# Mutating a nanobody against a DUF1830 domain protein

The starting design is a 125-residue nanobody (VHH) that lies across several strands and neighbouring loops of a DUF1830 domain-containing protein from Leptolyngbyaceae. All structures and binding effects described here are predicted, and none is measured.

Target sequence: MNSLSTSVRSALTFGLCCYVNSTPQVQIARIANIENWYFERVVFPGQRLLFEAPDNAHLEIHTGAIASAVLTDTIACSSLKVKSSEG

Starting nanobody: QLQLQESGPGLVKPSETLSLTCTVSGGPVMGRNTDLGWIRQPPGKGLEWIGHIYSYGITFYNPSLENRVTISVDTSKNQFSLKLSSVTAADTAVYYCARHSGGYDGRSEGLFGYRGQGTLVTVSS

Computed backbone of the complex, before any changes:
């Protein structure tokens, strides 16, 4: 019996992404749309976050106090890719 | 599990360079999709990020500190370090090192990843 589950993980294309918290508030950056792939970070005001992520990942931005932060944005990681001229 | 331990002088004179080392045990200091960082908390104030270094040696620093700060990695000693030059009393704080990795190569490390217990550095004559 063929299984497709392992091929999904093998086929993921990863890109180097950069996110900047341009707000005066602490944020939580989380990727939750990729099965068995775990990513979460606190992102302080002004902090650049450099990370590798699958091209189909969505970066959720939760803003406010850590225990009570609410989702304020969802960003396609493909739109956060670092260009080769940056660097 | 990974453990992180800060080390360095607890007292630094004004205008000198604050130098701290974070030693990682239980695993490699640098892995896939890893960031290594320094955070501080001045007395009675909130947490302030200092900067972090990523795989391939790319660094990002807090703009308020960037002309005075260097973060580096020594993989042969399984350590990373902070140097903060020209210190003043405003640099007195508890300093924490942190290591976070994500994605499939790591376990869920939670929101803050692995961090040290913190070390107080006092800038005083």
């Amino acid at each position: 019996m063929n299984s497709l589950s392992t091929s999904v993980r093998s086929a993921l294309t990863f890109g180097l992404c950069c996110y900047v918290n341009s707000t005066p508030q602490v944020q939580i950056a989380r990727i939750a749309n990729i099965e068995n792939w775990y990513f979460e970070r606190v992102v302080f005001p002004g902090q650049r976050l450099l990370f590798e992520a699958p091209d189909n990942a969505h970066l959720e931005i939760h803003t406010g106090a850590i225990a009570s932060a609410v989702l304020t944005d969802t960003i396609a990681c493909s739109s956060l890719k670092v260009k080769s001229s940056e660097g | 599990q990974l453990q992180l331990q800060e080390s360095g002088p607890g007292l630094v004179k004004p205008s000198e360079t604050l130098s701290l080392t974070c030693t990682v045990s239980g695993g490699p200091v640098m892995g896939r999709n890893t960031d290594l960082g320094w955070i501080r908390q001045p007395p009675g104030k909130g947490l302030e990020w200092i900067g972090h270094i990523y795989s391939y040696g790319i660094t990002f620093y807090n703009p308020s500190l960037e002309n005075r700060v260097t973060i580096s990695v020594d993989t042969s000693k399984n350590q990373f370090s902070l140097k903060l030059s020209s210190v003043t009393a405003a640099d007195t704080a508890v300093y924490y090192c942190a290591r976070h990795s994500g994605g499939y190569d790591g376990r869920s490390e939670g929101l803050f990843g692995y961090r040290g217990q913190g070390t107080l550095v006092t800038v005083s004559s």

Residues are numbered sequentially along each chain, not by an antibody scheme. Nanobody N33 in CDR1, and H52 and Y54 in CDR2, hydrogen-bond to the backbone of a target strand at E52, R48 and L50 respectively. Nanobody D35 forms a salt bridge with target R41. CDR3 covers the target from N36 to V42, while framework residues L47 and W49 rest against target F44.

Each design is made from, and compared with, the best one so far, called the reference. At first this is the starting design.

## N33K, D35E and F60D

The combination of N33K, D35E and F60D scores below the reference. Originally, N33 meets target E52, D35 pairs with target R41, and F60 in CDR2 lies against target R48 and L50. The variant cannot be placed reliably, so its contacts are unknown, and no single mutation can be blamed.

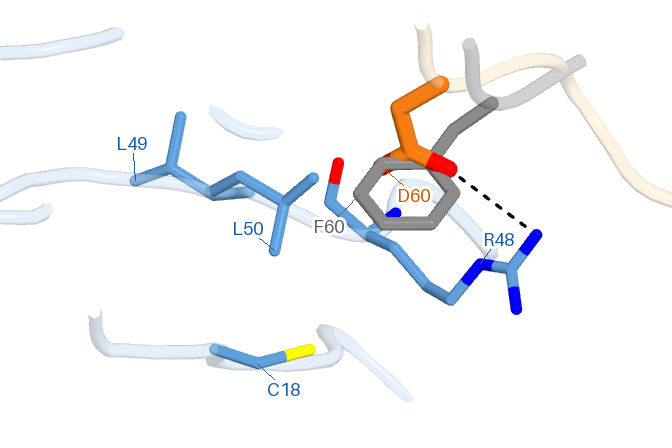
F60D near target R48, L49 and L50, with the old side chain in gray, the new one in orange and target residues in blue. Each close-up shows one of several predicted models, with close polar atoms joined by dashes; the description keeps to bonds found in a majority of the models.

## N33R

N33R is expected to reduce affinity sharply. Arginine might seem a natural partner for target E52, but the asparagine bonds to that residue's backbone, an interaction that depends on reach and direction. A long side chain probably cannot reproduce it, although the model offers no dependable binding position to inspect.

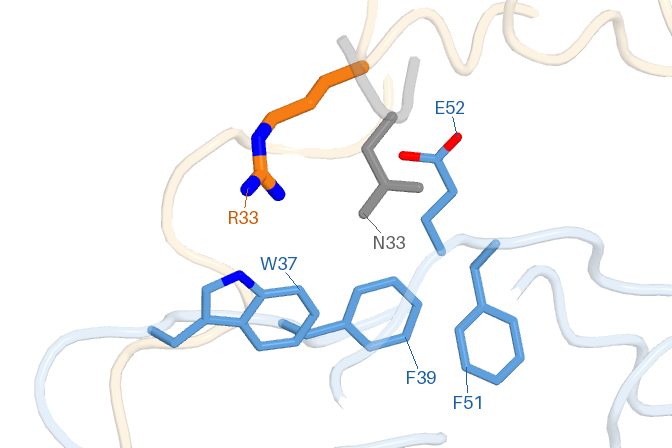
N33R overlaid on the reference pose, near target W37, F39, F51 and E52.

## N33V

The calculation strongly disfavors N33V. Valine is close to asparagine in size, but its branched, nonpolar side chain cannot hydrogen-bond to the backbone of target E52. The predicted complex becomes uncertain, suggesting that compactness alone is not enough here.

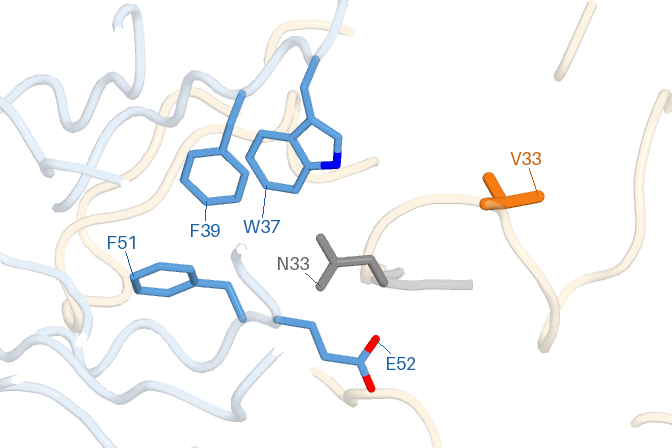
N33V overlaid on the reference pose, beside target F51 and E52.

## Y56F

Y56F leaves predicted affinity about the same and is not kept. This CDR2 tyrosine only grazes target E52, and phenylalanine makes no lasting contact with the target. The hydroxyl appears to contribute little at this edge of the interface.

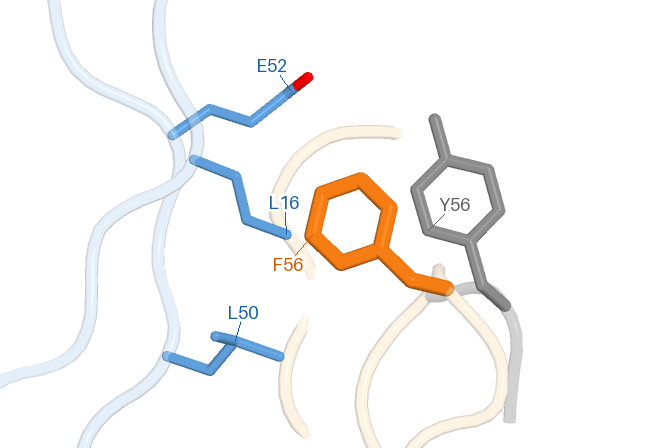
Y56F with target L16, L50 and E52.

## D35G

With D35G, the nanobody is much less likely to bind, by the model. Glycine removes the CDR1 carboxylate that pairs with target R41, and no well-defined complex emerges. Loss of the salt bridge is the simplest explanation, though added backbone flexibility may also matter.

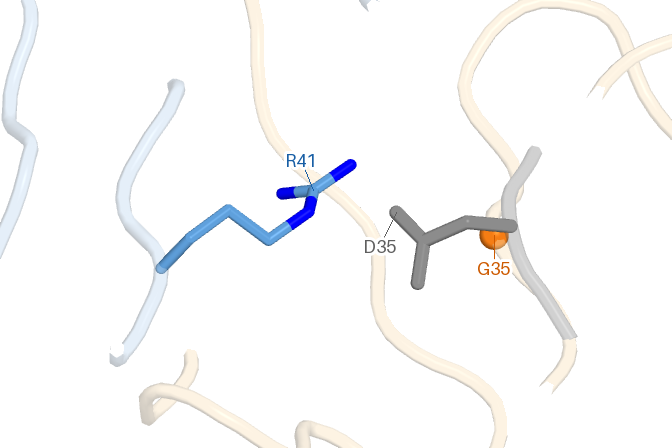
D35G overlaid on the reference pose, opposite target R41.

## R32G

R32G scores far below the reference. The CDR1 arginine only brushes target E52, and the variant has no reliable placement, so the contacts do not explain a loss this large. Glycine may loosen the loop that presents N33 and D35.

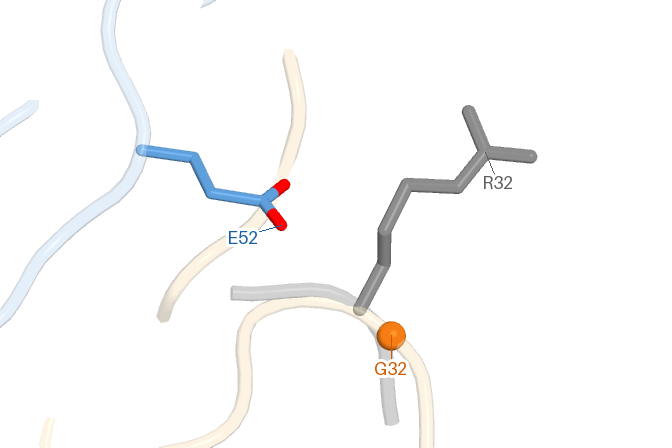
R32G overlaid on the reference pose, near target E52.

## F60L

F60L is disfavored by the calculation. The phenylalanine ring lies against target R48 and L50, whereas with leucine the binding position is uncertain. Leucine is also hydrophobic, so the result suggests that a broad, flat ring suits this patch better than a smaller, branched group.

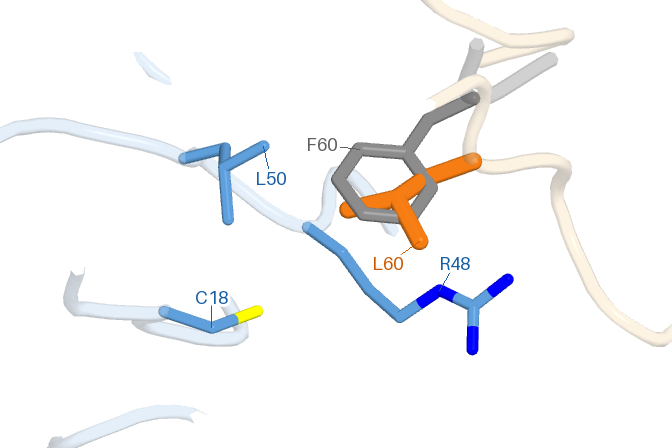
F60L with target C18, R48 and L50.

## N33M, H52S and Y54W

The modelled interface deteriorates severely with N33M, H52S and Y54W together. Each original residue hydrogen-bonds to the target backbone between R48 and E52, and the variant yields no trustworthy complex. N33M is a plausible cause given the other substitutions at that position, but this design does not separate the mutations.

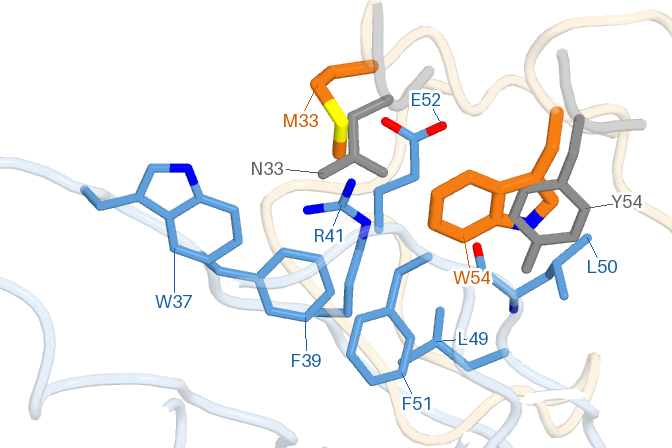
Y54W and N33M overlaid on the reference pose, near target L49, L50, F51 and E52.

## L111F

L111F scores about level with the reference and is not adopted. In CDR3, leucine sits among target I28, E40, R41, V42 and I66. Phenylalanine keeps most of these neighbours, loses target E40 and shows a backbone hydrogen bond to target V42. The larger ring seems to fit without a net benefit.

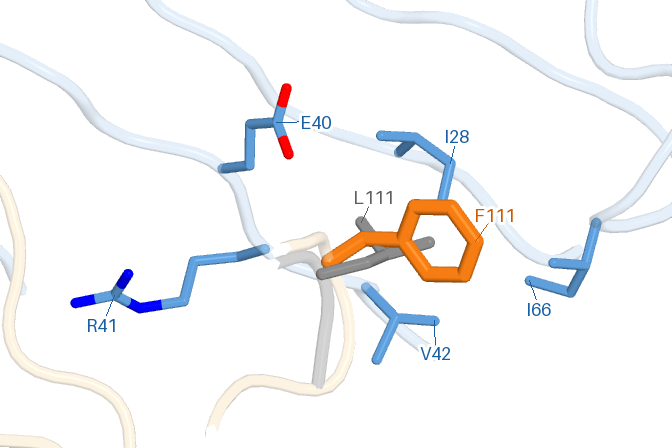
L111F among target I28, E40, R41, V42 and I66.

## Y54W

Y54W alone is expected to enhance affinity, and this design becomes the reference. Tryptophan preserves the tyrosine's contact with target L50 and the hydrogen bond to its backbone, while also reaching target L16, F51 and E52. Elsewhere, nanobody H52 gains contact with target L49, and nanobody L111 forms a backbone hydrogen bond with target V42.

The indole probably helps by covering more of the strand while still offering a hydrogen-bond donor. This also points to N33M, H52S or the combination as the trouble in the earlier design containing Y54W.

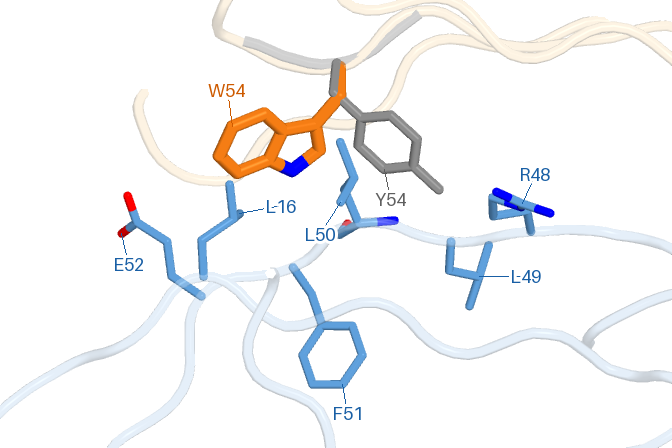
Y54W with target L16, L50, F51 and E52.

## N33K

Adding N33K makes binding far less likely, by the model. The asparagine's bond to the backbone of target E52 is given up, and the variant's position is unresolved. As with arginine, a positive charge near the glutamate appears to be no substitute for a short, well-placed amide.

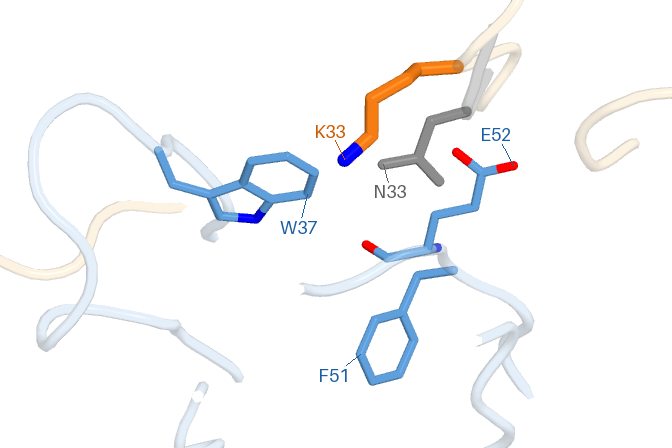
N33K overlaid on the reference pose, near target W37, F51 and E52.

## D35E

D35E is expected to reduce affinity. Glutamate keeps the salt bridge with target R41, but nanobody H52 loses contact with target L49, and nanobody Y104 with target W37. The extra methylene may shift the surrounding interface. Together with D35G, this suggests that both charge and length matter.

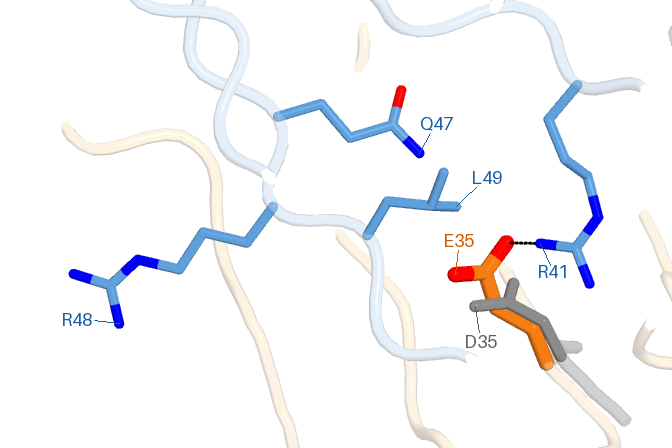
D35E with target R41, Q47, R48 and L49.

## L111P

The modelled interface improves with L111P, which joins Y54W in the reference. Proline retains the leucine's contacts with target I28 and E40 and its backbone hydrogen bond with target V42, and adds contact with target R41. Nanobody Y104 also comes to touch and hydrogen-bond to target E52.

Since the bulkier phenylalanine makes little difference here, the gain may come from proline holding CDR3 in a suitable shape.

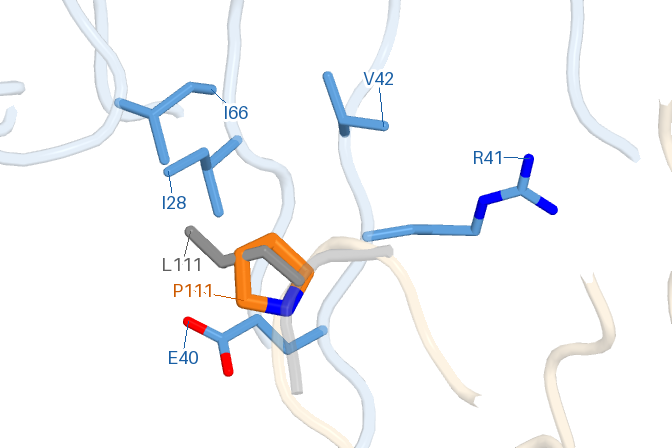
L111P among target I28, E40, R41 and V42.

## H100Y, D105G and E109Q

The calculation favors H100Y, D105G and E109Q together, and all three CDR3 mutations are carried forward. Y100 keeps the histidine's contact with target R41 and extends to target V42. G105 forms a backbone hydrogen bond with target N36, where aspartate has no stable contact. Position 109 has no consistent target partner before or after.

Nanobody R32 and Y104 gain contact with target E52 and N36 respectively, and nanobody S108 hydrogen-bonds to target E40. In exchange, nanobody N33 and D35 lose their packing against target F51 and R41 respectively, and Y104 loses its hydrogen bond to target E52. A larger ring, a more pliable turn and less negative charge could each help, but their contributions are not isolated.

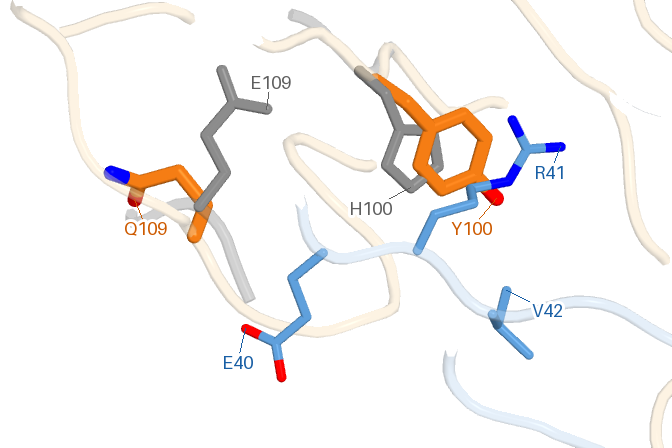
H100Y and E109Q with target E40, R41 and V42.

## F60W, S101Y and G102Q

The design with F60W, S101Y and G102Q scores far below the reference. W60 still lies against target R48 and L50. In CDR3, Y101 loses the serine's hydrogen bond to target Y38 and finds no replacement. Q102 reaches target F39 and F51 and bonds to the backbone of target L50, where glycine only skims target Y38 and F39.

Meanwhile, nanobody W54 loses its own bond to target L50, and nanobody Y104 leaves target F14. New contacts may be displacing more useful ones, though the responsible mutation is uncertain.

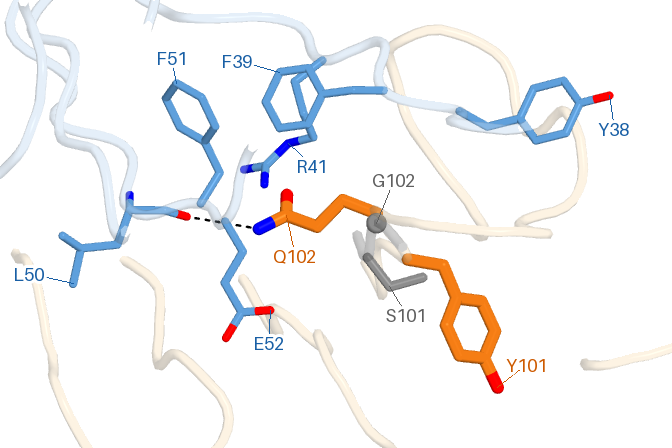
G102Q and S101Y with target Y38, F39, L50 and F51.

## R107K

R107K has little effect on predicted binding, so the reference stays. Arginine and lysine both make only glancing contact with target Y38, consistent with a peripheral CDR3 position that tolerates a swap of like charges.

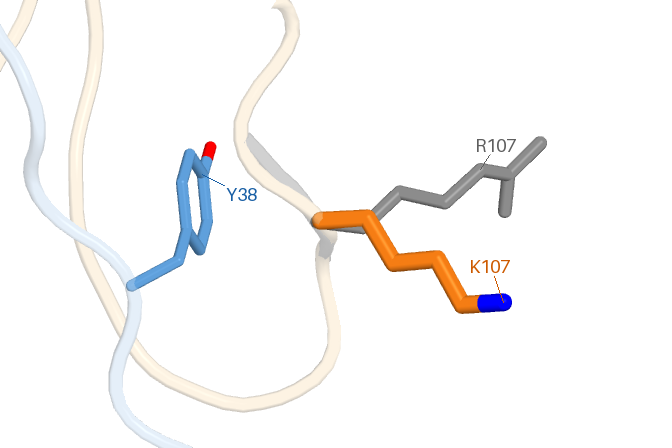
R107K beside target Y38.

## G102L

The modelled interface deteriorates with G102L. Leucine rests against target F39, which glycine hardly reaches, but nanobody R32 loses contact with target E52, and nanobody Y104 with target F14. The latter loss also occurs in the design containing G102Q, suggesting that a side chain here pushes CDR3 out of position.

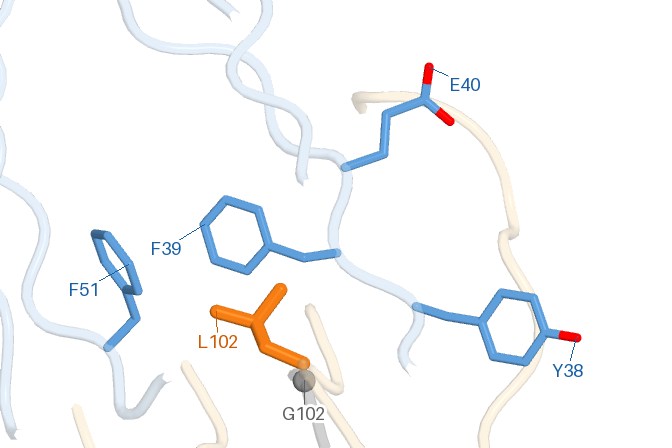
G102L with target Y38, F39, E40 and F51.

## Y104G

Y104G makes the nanobody less likely to bind, by the model. The CDR3 tyrosine nestles among target L12, F14, N36 and W37, and glycine gives up that packing. G104 forms a backbone hydrogen bond with target Y38, but neighbouring G103 loses its equivalent bond, and nanobody R32 loses contact with target E52. The ring probably anchors this part of the loop.

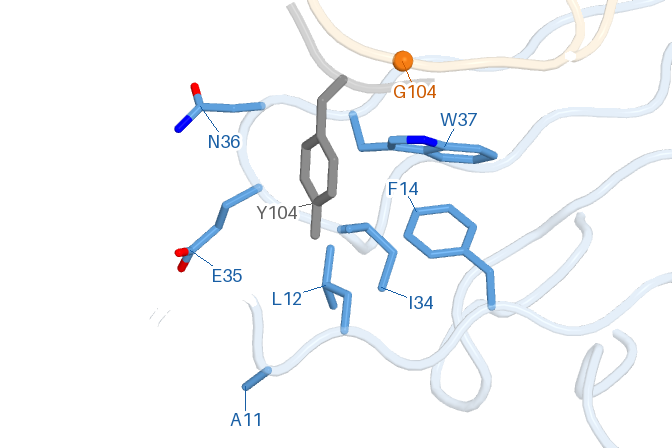
Y104G with target L12, F14, N36 and W37.

## H52R, G102L and G106K

H52R, G102L and G106K together are strongly disfavored by the calculation. In the reference, H52 fits against target Q47 and L49 and hydrogen-bonds to target Q47 and the R48 backbone, while both glycines lightly touch target Y38. The variant cannot be positioned with confidence. G102L is unfavorable alone, and the larger drop here suggests a further cost from H52R, G106K or both.

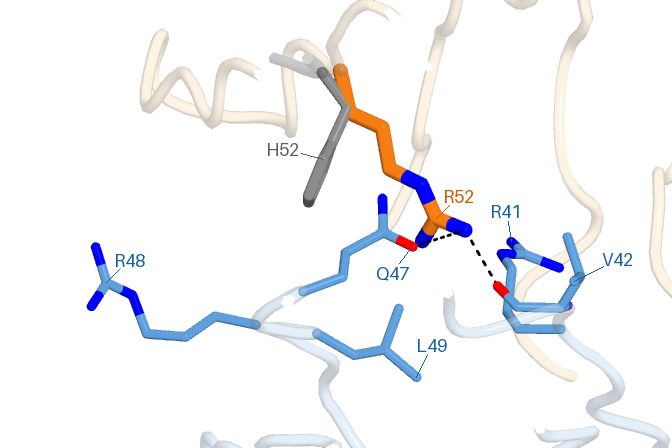
H52R with target R41, Q47, R48 and L49.

## The final design

The best design carries Y54W, H100Y, D105G, E109Q and L111P. It scores far above the starting nanobody, and its interface is predicted with confidence.

Final nanobody: QLQLQESGPGLVKPSETLSLTCTVSGGPVMGRNTDLGWIRQPPGKGLEWIGHIWSYGITFYNPSLENRVTISVDTSKNQFSLKLSSVTAADTAVYYCARYSGGYGGRSQGPFGYRGQGTLVTVSS

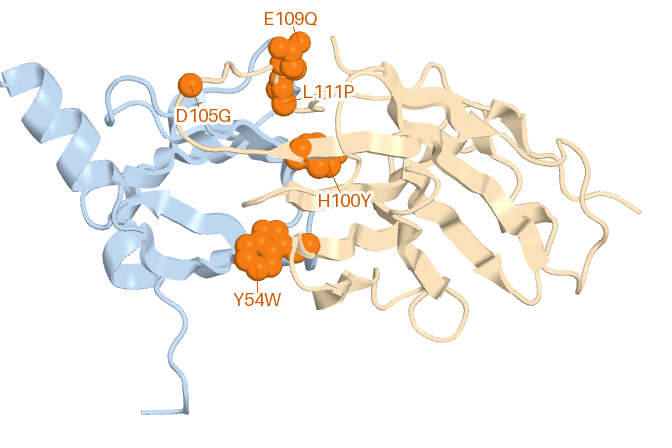
The final complex, with the target in pale blue, the nanobody in pale orange and side chains that differ from the start as orange spheres.

## What this target wants from a binder

The predictions favor a binder that hydrogen-bonds to the target backbone from R48 to E52 and covers the adjoining side chains with aromatic rings. On the nanobody, that means asparagine at 33, tryptophan at 54 and phenylalanine at 60. H52 also bonds to this strand, although it is never mutated alone. A short acidic side chain at nanobody position 35 is preferred opposite target R41. Nanobody R32, which forms a salt bridge with target E52 in the final model, is strongly preferred to glycine.

In CDR3, the predictions favor tyrosine at 104 against target L12, F14 and W37, and proline at 111 beside target I28 and V42. Y100, G105 and Q109 are supported as a set. Framework I39, L47 and W49 provide a hydrophobic seat for target F44, though alternatives there are untested.

The calculations argue against long basic or nonpolar residues at nanobody position 33, removing or lengthening the acid at 35, removing the rings at 60 or 104, and adding bulk at 102. Conservative swaps at 56 and 107 make little predicted difference. Added bulk looks most promising where, as with Y54W, it extends the packing while preserving the hydrogen bonds already in place.